Fitting a nanobody to a short-chain dehydrogenase

A site that mixes charged side chains, exposed backbone and nonpolar patches poses a chemical problem: a binder must cover the greasy surface while replacing the water it strips from polar groups. Here the site belongs to a short-chain dehydrogenase from Actinomycetes, and the binder is a 117-residue nanobody.

Target sequence: MELEGARVLVAGATGVLGGELAGAFARAGCRVALTGRDEGRLRELAESLGGVPAGAVGAVDAEALRRAVDAAAEGLGGLDVVVVAWGVVAFGPAAEADDAVTEELFAVNTLAPMSLVRAALPHLADGGAVVLLSAIVADAPTLQMAEYSASKAALSAWAGVLRRELRPRSITVLDVKPPHMDTGLVDRALAGDPPRLPRGHDRSEVVEAVLEGIREGGREIVLDAGTKRLVRR

Starting nanobody: DVQLVESGGGVVQPGGSLRLSCVASGYSVSELAIGWYRQAPGKEREKVAHIFTTGGTDYADSAKGRFTISRDESKNTVYLQMNSLRPEDTAAYYCRAIDAFSDALYWGQGTLVTVSS

Numbering runs sequentially along each chain, without an antibody scheme. At the start, the binder's CDR1 loop meets target R37 and D38, CDR2 lies against the helix bearing target E104, and CDR3 reaches target T14, W86 and R188. Edits always refer to the binder, and each variant is built from and compared with the incumbent, the best design so far. Every binding verdict, like every structure, comes from prediction rather than measurement.

Q: Is A33G+L105S expected to increase the binder's affinity for the target?

A: No; a large decrease is expected. In CDR3, binder L105 rests against target R188, which the shorter serine hardly reaches. In CDR1, binder A33 only grazes target E104 and L190, and glycine makes no lasting contact. Lost packing or a looser loop could be responsible.

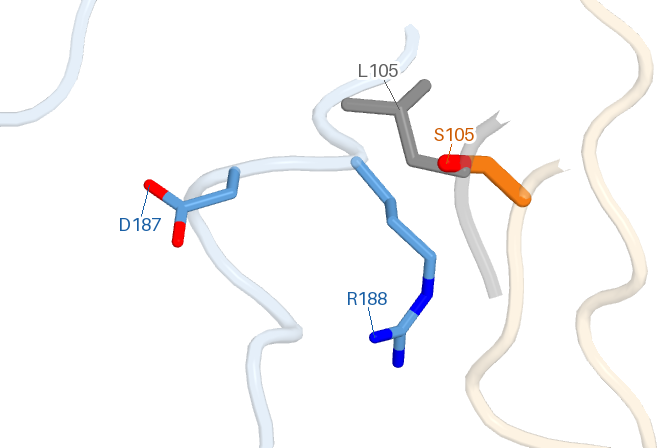
L105S beside target D187 and R188, with the old side chain gray, the new one orange and target residues blue. In every panel, a dashed line is a polar contact in that particular model; the discussion ignores those that don't recur across predictions.

Q: Does F52Y make the modelled association less stable?

A: No, predicted stability is about the same, and the incumbent stays. Either ring at this CDR2 position lies against target A100, V101, E104 and L190. The tyrosine hydroxyl adds a hydrogen bond to the target L190 backbone, which may only repay the cost of leaving water.

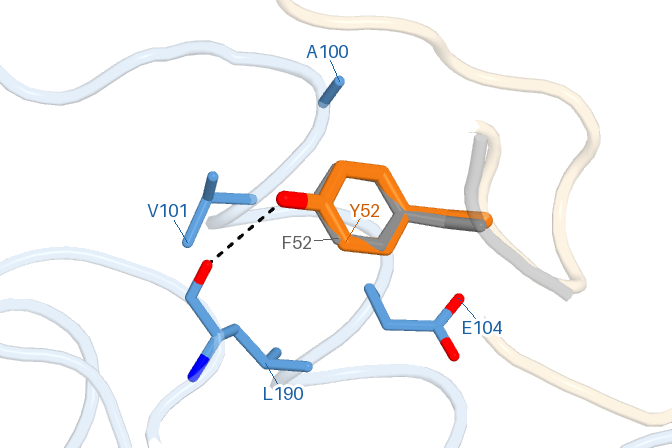
F52Y among target A100, V101, E104 and L190.

Q: What is the net effect on binding when the incumbent takes Y106G?

A: A large net loss is predicted. Binder Y106, at the end of CDR3, hydrogen-bonds to target D38; with glycine, the nanobody cannot be placed reliably. That bond seems too little to explain the loss, so the ring may also support the loop.

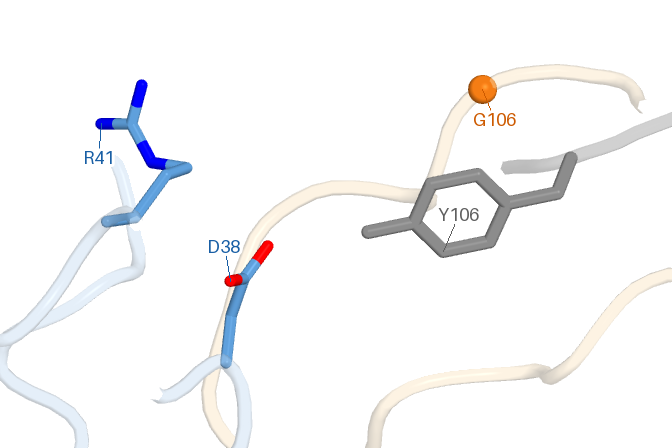
Y106G near target D38 and R41.

Q: Is S102T expected to raise affinity?

A: No; a decrease is expected. Binder S102, in CDR3, hydrogen-bonds with target T14, R41 and the D38 backbone. Threonine touches target T14 and R37 but makes none of those bonds. Its branch close to the backbone probably fits this polar niche poorly.

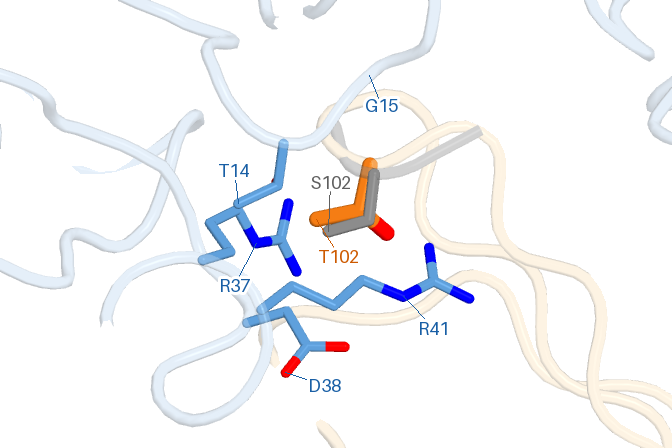
S102T with target T14, G15, R37, D38 and R41.

Q: Does Y27R destabilize the complex?

A: No, computed stability is about the same, and the edit is not kept. In CDR1, the tyrosine leans on target R37 and D38 and bonds to the D38 backbone. Arginine lies along target R37 and bonds to its backbone instead, apparently an even trade despite the neighboring positive charges.

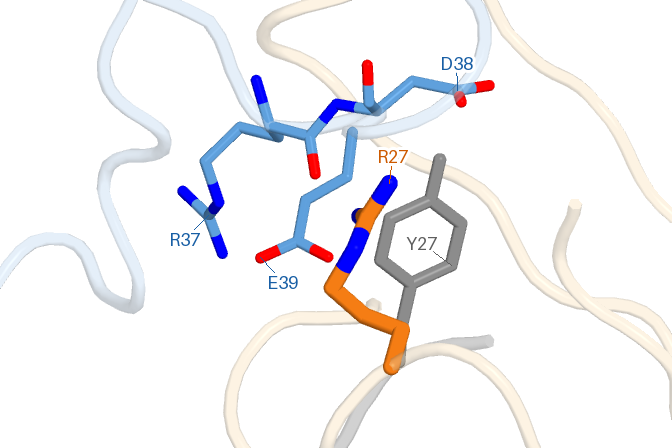
Y27R beside target R37, D38 and E39.

Q: What is the net effect of T54S+G56S+D103P on binding?

A: A large predicted loss. Binder D103, in CDR3, forms a salt bridge with target R188 and a hydrogen bond to the target V16 backbone; proline can supply neither. In CDR2, binder S54 loses the threonine's backbone bond to target E104, while binder S56 gains a bond to target E103. The missing aspartate is a plausible cause, though it is not tested alone.

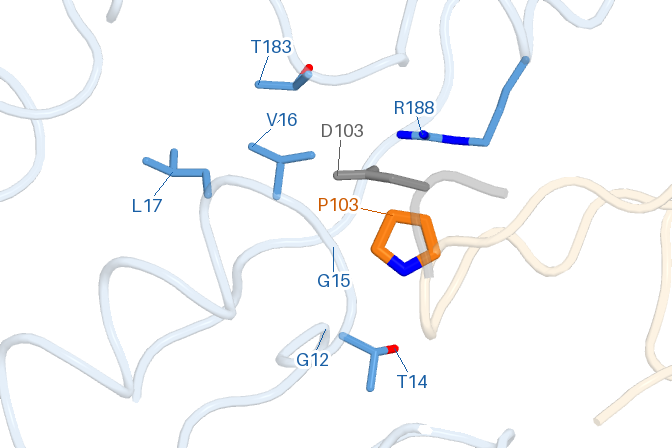
D103P with target residues including G15, V16 and R188.

Q: Is T53G+G56E+F101D expected to strengthen binding?

A: No; a steep decrease is expected, with no dependable bound structure. In the incumbent, binder T53 hydrogen-bonds to target E104, and binder F101 nestles against target R37, A59 and W86. The edits remove both side chains, put a charge in the ring's place and add glutamate near an acidic target helix. Any of these could hurt.

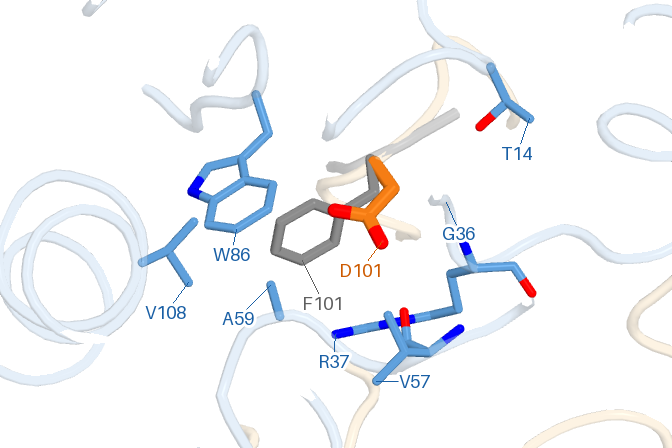
F101D with target residues including R37, A59 and W86.

Q: Does H50W make the association less stable?

A: Yes, it is predicted to be far less stable. Binder H50, in CDR2, only brushes target L190, yet tryptophan leaves no convincing binding arrangement. The contacts do not explain this; the larger ring may crowd the nanobody's own residues.

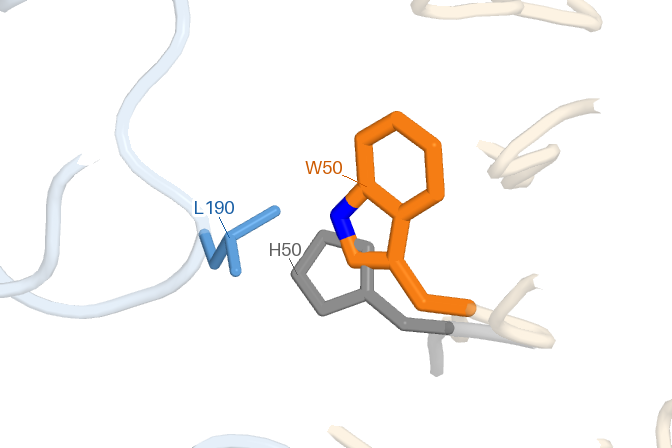
H50W near target L190.

Q: What happens to binding overall when the incumbent takes F52R?

A: A large loss is predicted, and the nanobody's placement becomes uncertain. The phenylalanine covers a mostly nonpolar patch formed by target A100, V101, E104 and L190. Since tyrosine is tolerated, the patch seems to suit an aromatic ring better than a flexible, charged chain.

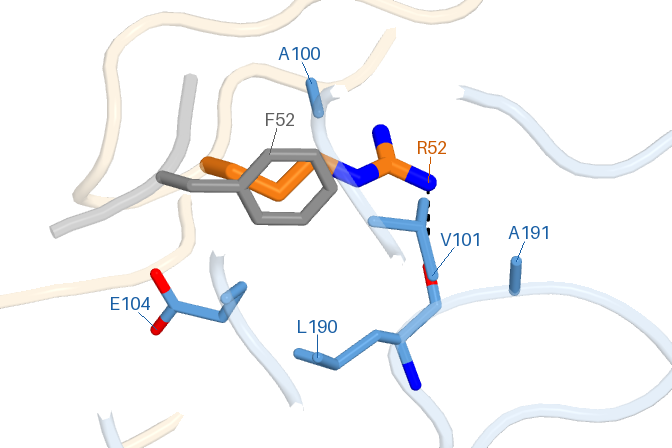
F52R among target A100, V101, E104, L190 and A191.

Q: Is A100W expected to increase affinity?

A: Yes, an increase is expected, and this variant becomes the incumbent. The binder's alanine, in CDR3, reaches only target V88, whereas tryptophan spreads across target V60, W86, V88 and V108. The gain belongs to this edit alone, and likely comes from filling a hydrophobic pocket that alanine leaves mostly empty.

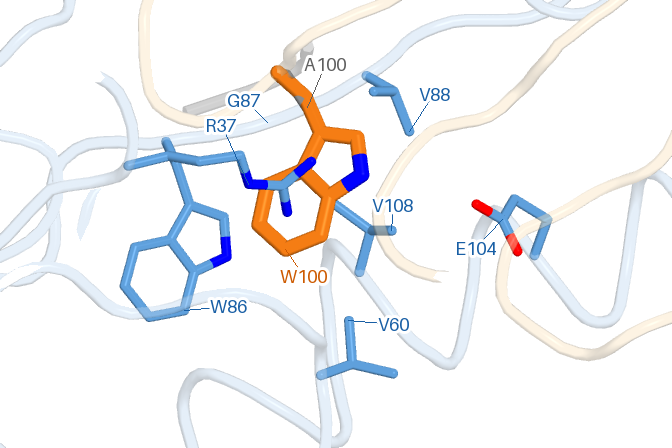
A100W with target residues including V60, W86, V88 and V108.

Q: Does Y27Q+D58L+Y106D make the complex less stable?

A: Yes, modelled stability falls sharply. Binder Q27 keeps the tyrosine's contact with target R37 but lets go of target D38. Binder D106 loses the faint contact its tyrosine had with target D38 and R41. In CDR2, binder L58 removes a like-charge pairing with target D98 and reaches target V101, but any benefit is outweighed. Binder D103 also loses its bond to the target V16 backbone, suggesting that CDR3 shifts.

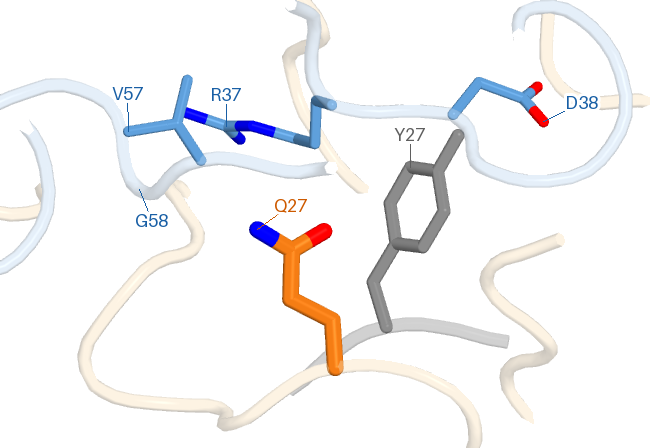
Y27Q beside target R37, D38, V57 and G58.

Q: What is the net effect of altering the incumbent with D103S+A104E+Y106W?

A: A large net loss in predicted binding. Binder S103 gives up the aspartate's links to target R188 and the V16 backbone. Binder E104 gains a salt bridge with target R41, which alanine scarcely reached, but sits near the like charge of target D38. Binder W106 only skims target D38. Suspicion again falls on the lost aspartate, without proof.

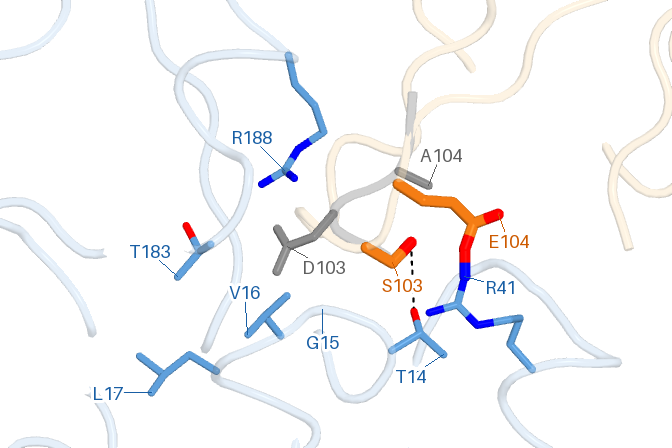
D103S+A104E with target residues including V16, R41 and R188.

Q: Is F101L+S102E expected to improve affinity?

A: Yes, an increase is expected, and both edits join A100W in the incumbent. Binder L101 keeps the ring's contacts with target G36, R37 and W86, though not V57. Binder E102 retains serine's hydrogen bond to target T14, bonds to the backbone of target R37 and D38, and adds a salt bridge with target R41. Unlike threonine, glutamate is slim near its backbone and carries a charge farther out. That may explain the gain, but the two edits are not separated.

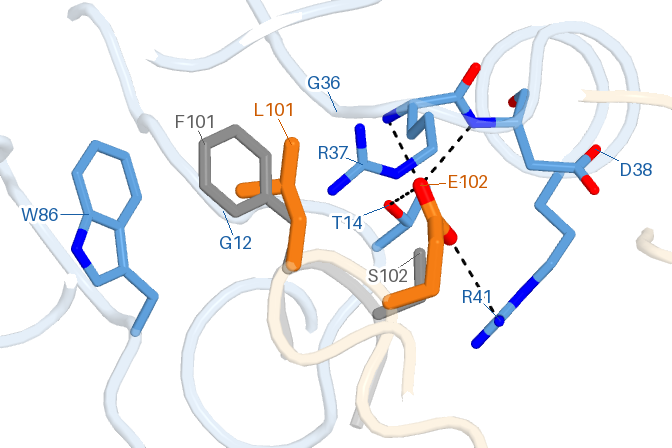
F101L+S102E with target residues including T14, R37, D38, R41 and W86.

Q: Does T53G+W100M+L105V weaken the association?

A: Yes, it is predicted to be much weaker, and no trustworthy bound structure emerges. Glycine removes the hydroxyl that bonds to target E104, methionine replaces the broad ring against target W86 and V88, and valine shortens the side chain beside target R188. Their shares of the loss cannot be told apart.

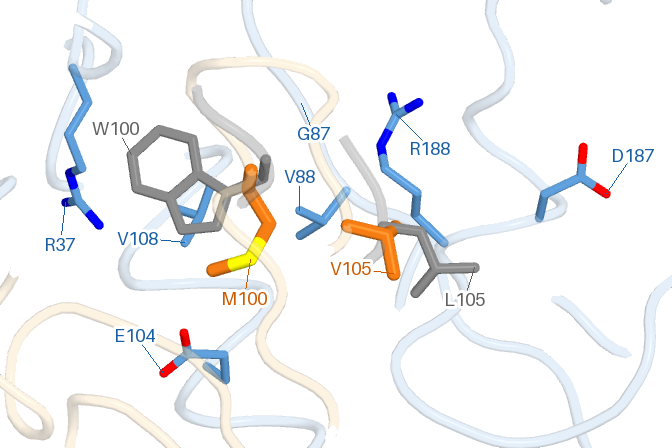
W100M+L105V with target residues including V88, V108 and R188.

Q: What is the net effect of G56R+A104R+L105Q on binding?

A: A net gain is predicted, and the variant becomes the incumbent. Where glycine hardly met the target, binder R56 lies against target A100 and forms a salt bridge with target E103. Binder Q105 preserves leucine's packing against target R188 and adds a bond to the target D187 backbone. Binder R104 presses on target R41 despite their like charges. The new polar contacts may outweigh that repulsion, but no single edit can be credited.

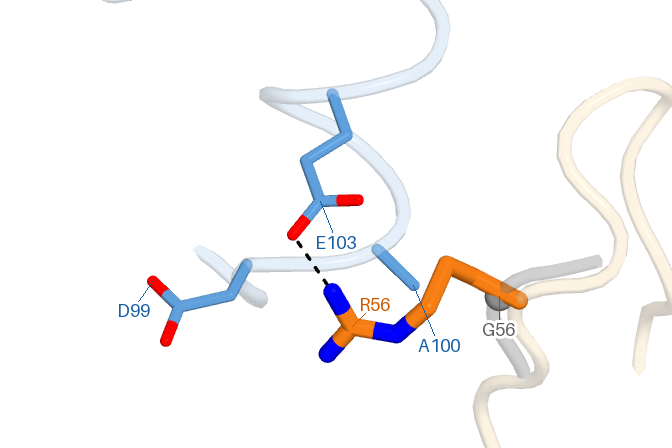
G56R beside target D99, A100 and E103.

The best design overall carries G56R+A100W+F101L+S102E+A104R+Q105 in place of L105, and is predicted to bind far better than the start, with a confidently modelled interface.

Final sequence: DVQLVESGGGVVQPGGSLRLSCVASGYSVSELAIGWYRQAPGKEREKVAHIFTTGRTDYADSAKGRFTISRDESKNTVYLQMNSLRPEDTAAYYCRAIDWLEDRQYWGQGTLVTVSS

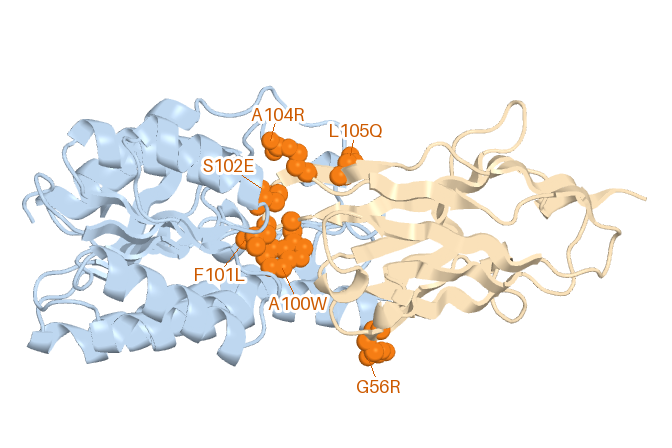
The final complex, with the target pale blue, the binder pale orange and side chains that differ from the start as orange spheres.

The predictions favor a CDR3 that combines nonpolar bulk with well-placed acids. Tryptophan at binder position 100, facing target V60, W86, V88 and V108, has the clearest support. Beside it, the favored design has leucine at 101, glutamate at 102 for target T14 and R41, aspartate at 103 for target V16 and R188, and a side chain at 105 long enough to lie along target R188. In CDR2, the predictions favor an aromatic ring at 52, threonines at 53 and 54 against target E104, and arginine at 56 toward target E103. Apart from binder positions 52 and 100, these choices rest on combined edits.

The single edits to avoid in the binder are arginine at 52, tryptophan at 50, threonine at 102 and glycine at 106. Every variant that removes binder T53 or D103 also fares badly, so the predictions favor keeping those polar anchors while filling the hydrophobic pocket.